Researcher: The target is a YbaB/EbfC family DNA-binding protein from Micromonospora.

Target sequence: MTGPNGNAPTGDVMAQLMERMREQLSRGEELRTRLAGLTGRAESEDGLVRVACTAEDPAHELHLDPRALRLPATDLAELIADLLRKARADLQRETSEALRELTGPAGPEALVHDPAAAQAKLAQLNDLVSGPLRESTQMLERLRRQLGV

Starting binder: MSEEEKEKKKLREQINILKLEIFHLGSQIKLLDIRLEIIKILMKAGISKEVAEENKKKTMKEIRNDEKEIKEVEKEIRKKERKLKE

Predicted structure:
């Protein structure tokens, strides 16, 4: 029955579902891009050595002021190694903060060292990306029942 | 409209819903691929390797299940398309 108070036409529901899926894909890609772009940084106390890393590039940036070369080679090597460890720790903090902003507080700085906290945060992130799919799945199930497929 | 025309209209609507299901499953697979990329990023950023690997395995299984479902829906579409030509 297609009266004025009837259900929306099947074509309208199909268009809504397709638009919802496009929006969810866009959100997922935006999240991936944000997380991939996070940068951890560190510099020496005198500012002469600076390093940065991302998840995909542990040596994203290394800047040496020529004055840093006054250090013996072994001291400079140890300094750079220390700064790279600090940059990675900073990346972990930046990643935890980004996850907190997206999914709310859930023990953010323990993610590296606490598997249960890590699993809980991943589950929250999965719900953020995939949660609206439950509604679109239900919409599709209703359409299939209405048409006997 | 004749009864034959009504039946063919119903078949066309059923085929359209099944095609929408394939679109929905394909979109789910794309989101699951994005989830895999995010898990990889988080693992490189220091999240527990054990948790990351477990979530990766579950996600890959979901993708395989969705791929199988697409094939079953495609078979159903072909059956209905043959009926439509009769």
């Amino acid at each position: 029955m297609t009266g004025p108070n009837g259900n929306a036409p099947t074509g309208d529901v199909m268009a809504q579902l397709m638009e919802r899926m496009r929006e969810q894909l866009s959100r997922g890609e935006e999240l991936r891009t944000r997380l991939a772009g996070l940068t951890g940084r560190a510099e020496s106390e005198d500012g002469l050595v600076r390093v940065a890393c991302t998840a995909e590039d542990p040596a994203h940036e290394l800047h040496l002021d020529p004055r840093a070369l006054r250090l013996p080679a072994t001291d400079l090597a140890e300094l750079i190694a220390d700064l790279l460890r600090k940059a990675r720790a900073d990346l972990q903090r930046e990643t935890s903060e980004a996850l907190r902003e997206l999914t709310g507080p859930a023990g953010p700085e323990a993610l590296v060292h606490d598997p249960a906290a890590a699993q809980a945060k991943l589950a929250q992130l999965n719900d953020l990306v995939s949660g609206p799919l439950r509604e679109s799945t239900q919409m599709l199930e209703r359409l299939r029942r209405q048409l006997g497929v | 409209m004749s009864e034959e025309e009504k039946e063919k209209k119903k078949l066309r609507e059923q085929i359209n819903i099944l095609k929408l299901e394939i679109f929905h499953l394909g979109s789910q697979i794309k989101l699951l691929d994005i989830r895999l990329e995010i898990i990889k990023i988080l693992m490189k950023a220091g999240i527990s390797k054990e948790v990351a690997e477990e979530n990766k395995k579950k996600t890959m299984k979901e993708i395989r299940n969705d791929e199988k479902e697409i094939k079953e829906v495609e078979k159903e579409i072909r059956k209905k398309e043959r009926k439509l030509k009769e």

Modeller: Every structure and outcome here is predicted, and none is measured.

Researcher: The first mutant puts L31V, I38L, I41W and M43Q into the starting binder, our template. What happens?

Modeller: The modelled interface deteriorates sharply. In the binder's first helix, V31 loses the target's Q24 and L25 while gaining V129 and S130, and L38 gives up target R32 and L35. W41 reaches further, to target A55 and T95, and Q43 makes no lasting contact. Lost packing may outweigh the gains, but no replacement is isolated.

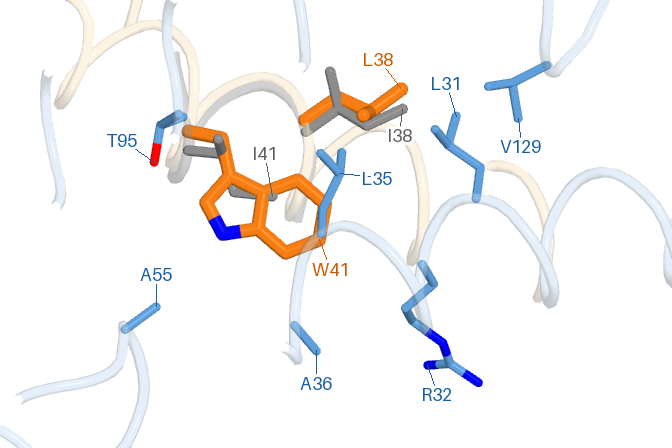
I41W and I38L near target L31, R32, L35 and T95, with the old binder overlaid on the new pose, old side chains gray, new ones orange and target residues blue. Throughout, dashed lines are the polar contacts of just the one model drawn; only those that persist from model to model count as bonds in the text.

Researcher: What about A45N with G46A, where the first helix runs into the loop?

Modeller: The modelled interface is essentially unchanged, so the template stays. N45 adds target A55 and L91 to alanine's contact with T95, and A46 forms a hydrogen bond between its backbone and that of target V112. These extra contacts bring no evident benefit.

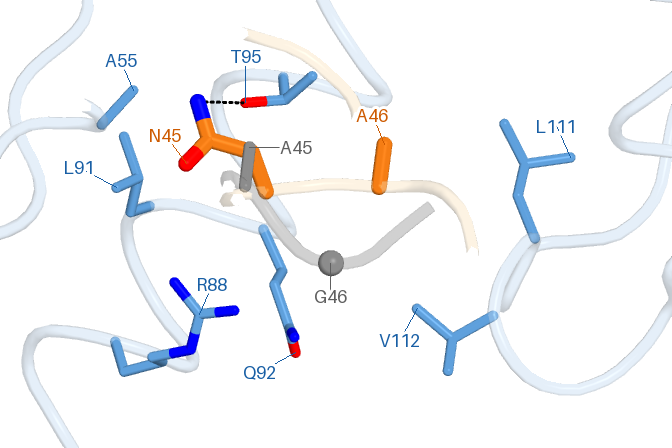
A45N and G46A with target A55, L91, T95 and V112.

Researcher: And R35E with K44N?

Modeller: Again the modelled interface holds level. E35 keeps arginine's hydrogen bond to target S130, loses N126 and meets V129. N44 preserves lysine's contacts with target A55 and R88, adding a hydrogen bond to the A55 backbone. Neither positive charge seems essential, though the pair is not kept.

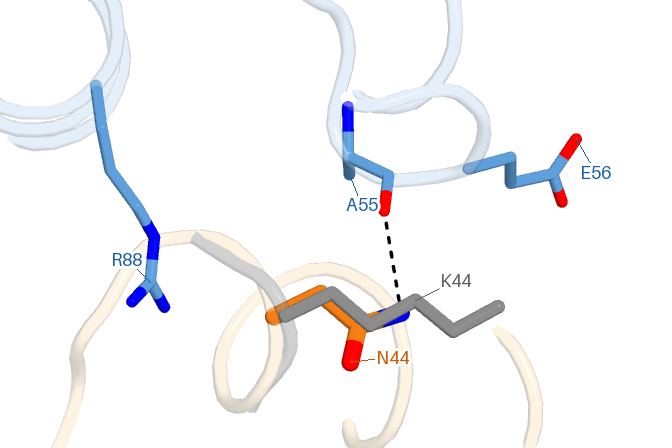
K44N beside target A55, E56 and R88.

Researcher: How does the mutant with I17M and G46K fare?

Modeller: Its modelled interface deteriorates. M17 trades target M14 for L140 within a largely hydrophobic patch. In the loop, lysine replaces a barely engaged glycine and puts a positive charge near target R88, so repulsion may contribute.

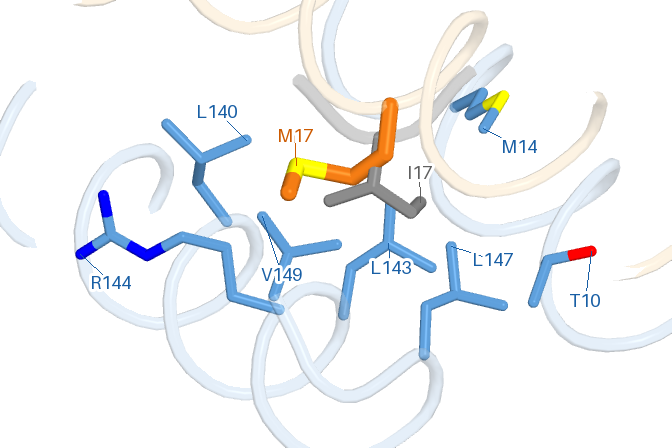
I17M among target M14, L140, L143, R144 and L147.

Researcher: What do two methionines, E21M and I41M, do?

Modeller: They make the modelled interface deteriorate. M21 still lies against target L140 and R144, but cannot form glutamate's salt bridge with R144. M41 adds target R32 and A55, while binder H24 loses its hydrogen bond to target S136. The missing polar interactions are a plausible cost.

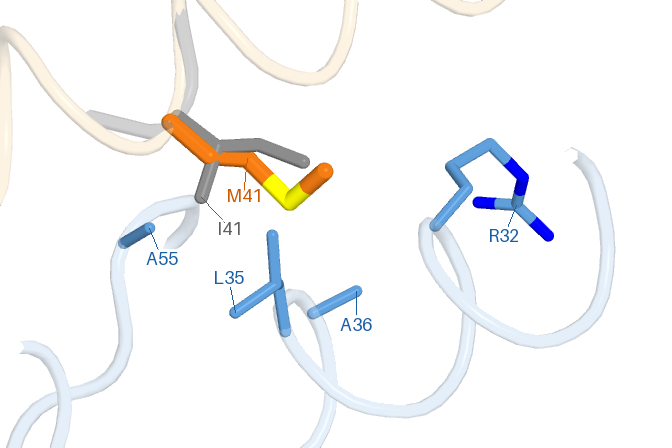
I41M with target R32, L35, A36 and A55.

Researcher: Next come A45R and, in the second helix, N55W.

Modeller: The modelled interface deteriorates with this pair. R45 gains hydrogen bonds to target T95 and the L35 backbone, and W55 retains target Q119 and L122 while spreading onto A123 and N126. Binder K44 loses target A55, but the contacts offer no clear explanation.

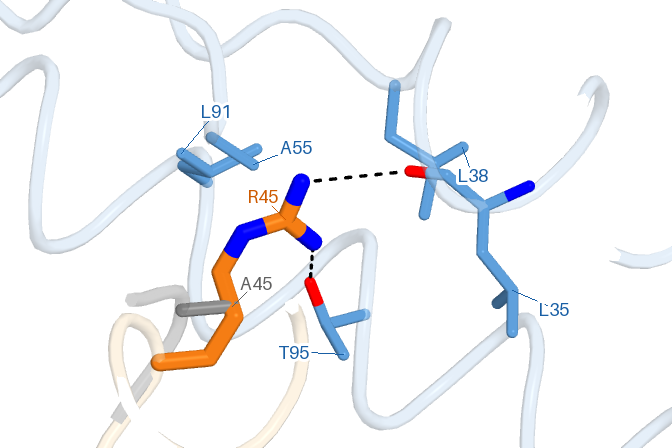
A45R near target L35, L91 and T95.

Researcher: What follows from K44Q and G46H?

Modeller: A deterioration of the modelled interface. Q44 makes the same contacts as lysine, and H46 now rests against target R88, which glycine only grazed. Binder E37 loses its salt bridge with target R32. That loss may matter, as may glycine's backbone freedom in the loop.

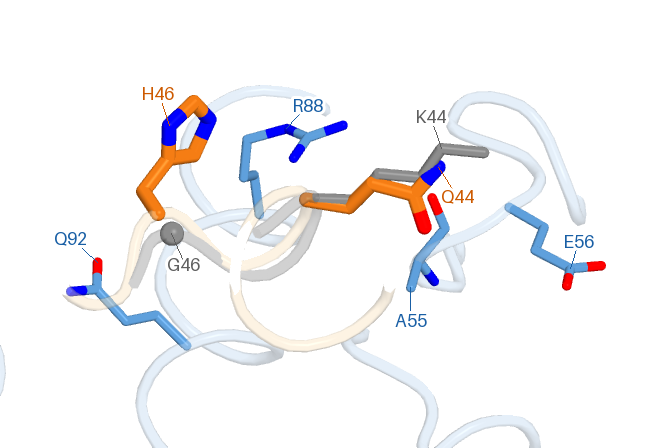
K44Q and G46H with target A55, E56, R88 and Q92.

Researcher: How about I17F, H24F, S48N and V51A together?

Modeller: The modelled interface improves, and this mutant becomes the template. F17 keeps target M14, L143, R144 and L147, exchanging V149 for L140. F24 gives up histidine's hydrogen bond to target S136 but still sits against M21, S136 and L140. Where serine hardly engaged, N48 hydrogen-bonds to the backbones of target L111 and V112 and leans on P115. The smaller A51 retains target A118 and Q119 but loses P115. Aromatic rings in hydrophobic surroundings and a better anchored loop could both help; their shares cannot be separated.

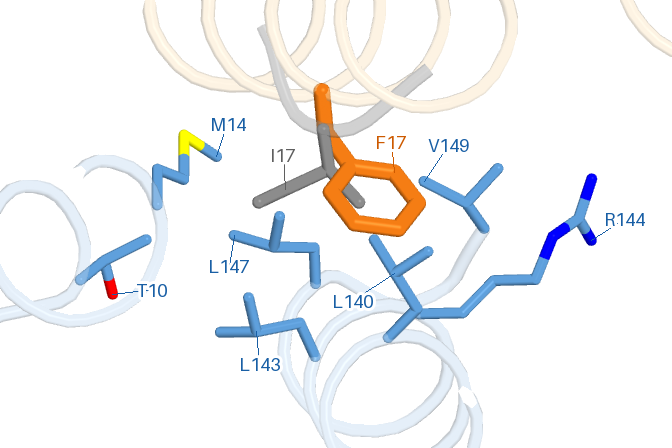
I17F among target M14, L140, L143, R144 and L147.

Researcher: On that template, what do K10L, I38P, A51N and K80T give?

Modeller: A large deterioration in the modelled interface. P38 loses target L31 and R32, keeping L35 and gaining L125. Proline also lacks the backbone NH that a helix needs, making it the likeliest culprit. N51 loses its packing against target A118 and Q119, while binder positions 10 and 80 have little or no contact either way.

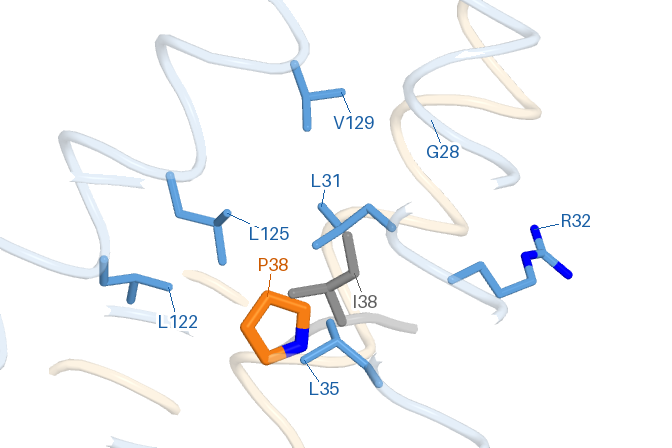
I38P with target L31, R32, L35 and L125.

Researcher: And the mutant carrying L20T, K30T, A45L and N48I?

Modeller: Here the modelled interface deteriorates. I48 meets target L122 but abandons both P115 and the hydrogen bonds to L111 and V112, perhaps loosening the loop. The other replacements add contacts without compensating: T20 with target M18, T30 with target L25, and the L45 backbone with target Q92.

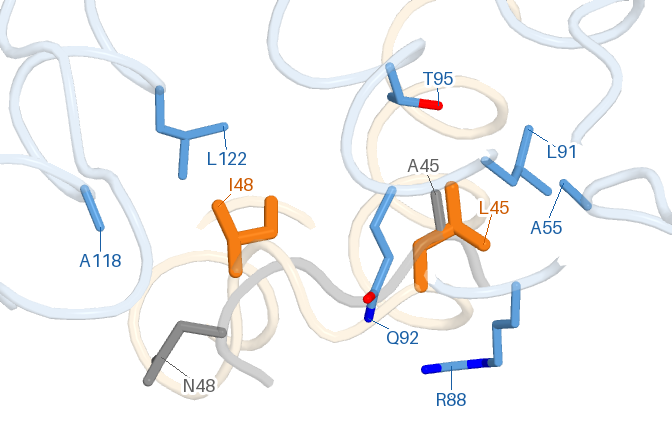
A45L and N48I with target L91, Q92, T95 and L122.

Researcher: What happens with L18R, F23D, S27L and N48A?

Modeller: Little changes in the modelled interface overall, and the template stays. R18 and D23 keep their respective target partners, V149 and M18. A48 forfeits asparagine's hydrogen bonds, while L27 extends from target M21 to M18 and L25. The added packing may offset the loss, so that loop anchor appears dispensable in this combination.

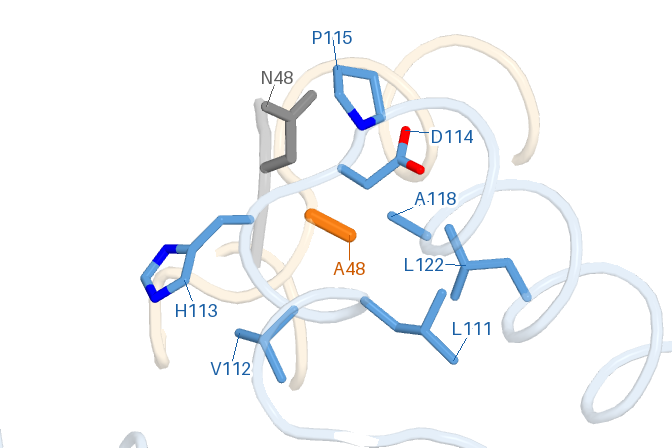
N48A near target L111, V112, P115 and A118.

Researcher: What is the effect of L18Q and L31E?

Modeller: The modelled interface deteriorates. Q18 still touches target V149, but E31 loses target L25, keeping Q24 and V129. A carboxylate probably sits poorly on this partly hydrophobic surface. Nearby, binder R35 also loses its hydrogen bond to target N126.

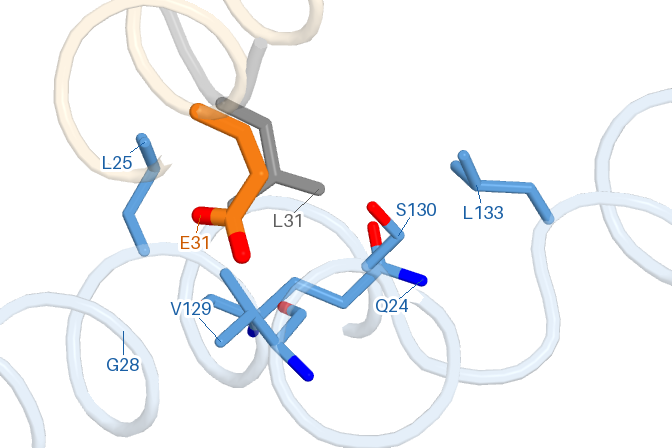
L31E with target Q24, L25, V129 and L133.

Researcher: And Q14K, F23M, L31I and T59S?

Modeller: These leave the modelled interface about level and are not carried forward. I31 keeps leucine's partners and adds target M21, S130 and L133, whereas K14 loses glutamine's hydrogen bond to the target's L147 backbone. The two effects might cancel. M23 still meets target M18, and binder position 59 remains marginal.

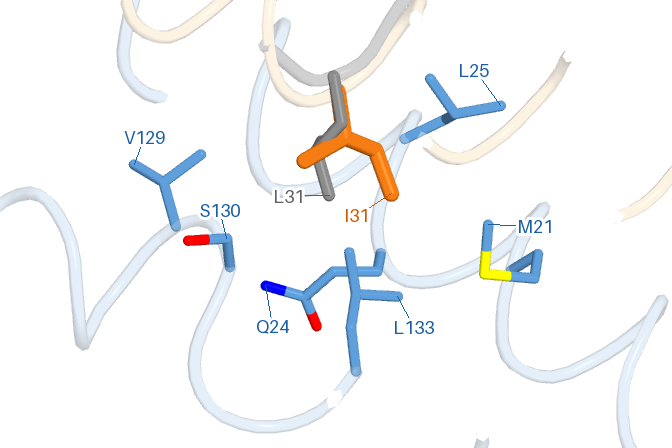
L31I among target M21, Q24, L25, V129 and L133.

Researcher: How does the combination of L42K, A45S, E50F and E76I do?

Modeller: The modelled interface deteriorates greatly. K42 brings a charged side chain against target L99, where leucine lay loosely among mostly hydrophobic neighbours. S45 loses alanine's packing against target L91 and T95, and binder R35 loses target N126 and V129. Neither F50 nor I76 engages appreciably. Added polarity near the end of the first helix is a possible cause.

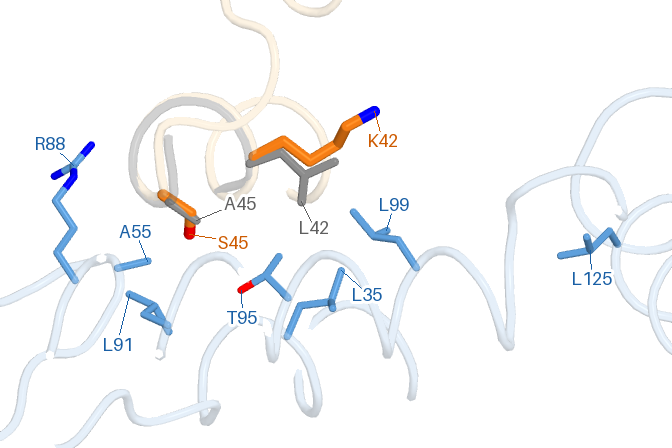
A45S and L42K with target L35, L91, T95 and L99.

Researcher: What about S27G and M43K?

Modeller: With these the modelled interface improves, and both enter the template. G27 only grazes target M21, which serine rested against, and K43 is as loosely placed by target R88 as methionine was. Binder F24 gains target L133. Removing the serine side chain may let the helices settle together, but the contacts explain little.

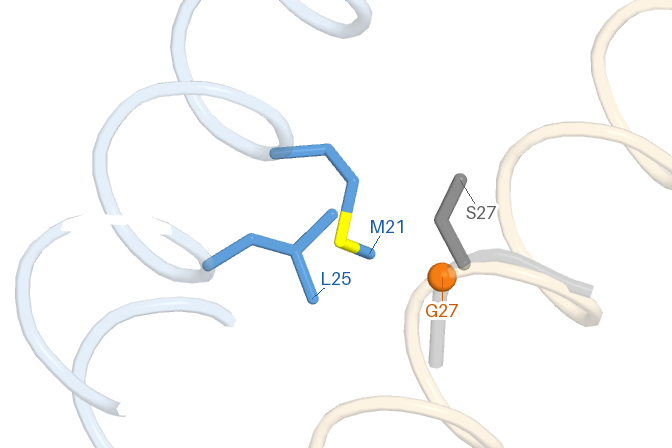
S27G beside target M21 and L25.

Researcher: What comes of L20F with I41T?

Modeller: There is no appreciable change in the modelled interface, so neither is kept. The larger F20 adds target L17 to M14, M18 and L140, while the smaller T41 keeps target L35 but loses A36. Binder F24 also loses target L133, so gains and losses may balance.

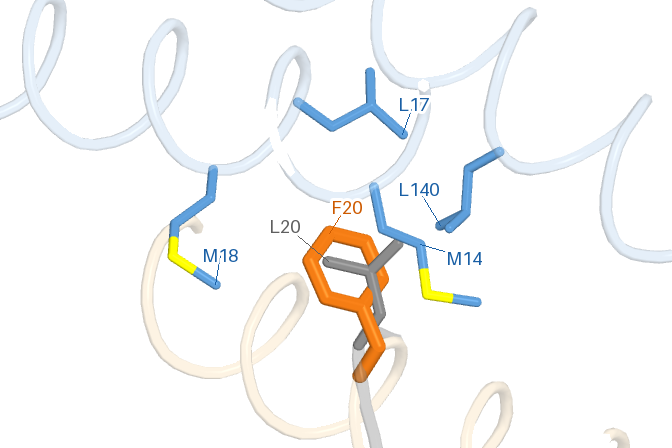
L20F with target M14, L17, M18 and L140.

Researcher: And K30T, A51E, E54D and V73L?

Modeller: This mutant's modelled interface deteriorates. T30 retains target L25, and D54 and L73 make little or no contact. E51 adds target L122 to A118 and Q119, but binder I47 leaves target L111 and A118 and meets T95. The longer, charged side chain at 51 may disturb the loop's packing.

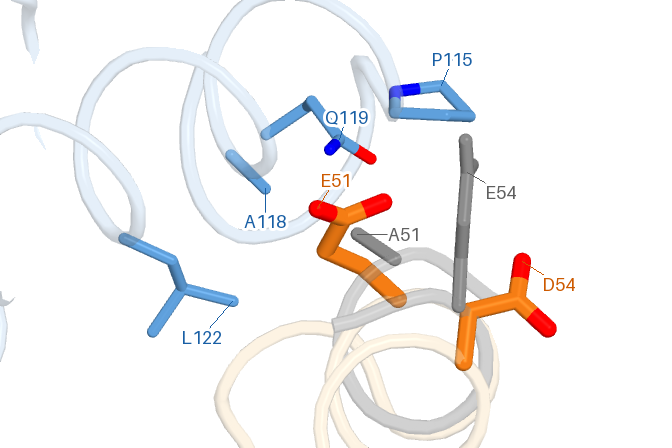
A51E and E54D near target P115, A118, Q119 and L122.

Researcher: Which design comes out best overall?

Modeller: The one carrying I17F, H24F, S27G, M43K, S48N and V51A. Its modelled interface improves on the starting binder's and is predicted with confidence.

Final binder: MSEEEKEKKKLREQINFLKLEIFFLGGQIKLLDIRLEIIKILKKAGINKEAAEENKKKTMKEIRNDEKEIKEVEKEIRKKERKLKE

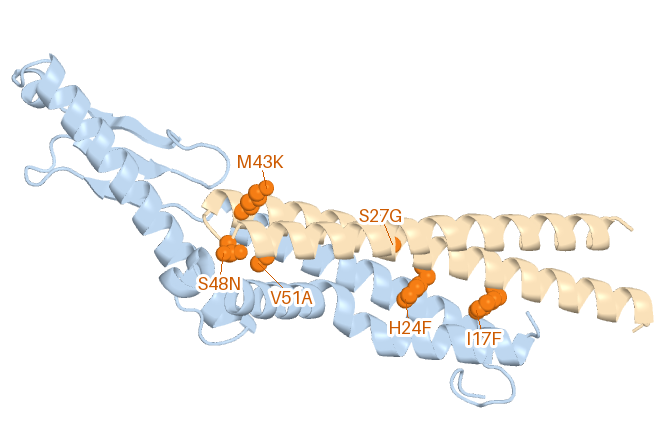
The final complex, with the target pale blue, the binder pale orange and side chains that differ from the start as orange spheres.

Researcher: What does this target want from a binder?

Modeller: The predictions favor a long helix with a mostly hydrophobic face, though every mutant combines replacements, so individual preferences are inferences. Binder F17, L20 and F24 cover the target's methionines and leucines around M14, M21 and L140. Further along, binder L31, I38 and I41 meet the target helix from Q24 to A36, with isoleucine tolerated at 31. On the flanks, binder E21 and E37 pair with target R144 and R32, and binder R35 hydrogen-bonds to target N126 and S130.

The favored design has small residues at binder positions 27, 45, 46 and 51, although one level mutant has leucine at 27 and another has asparagine at 45. Its loop offers a hydrophobic I47 and a hydrogen-bonding N48. The predictions argue against binders with proline at 38, glutamate at 31, lysine at 42, bulky residues at 45 or 46, or broken salt bridges, and extra contacts alone do not reliably improve the modelled interface.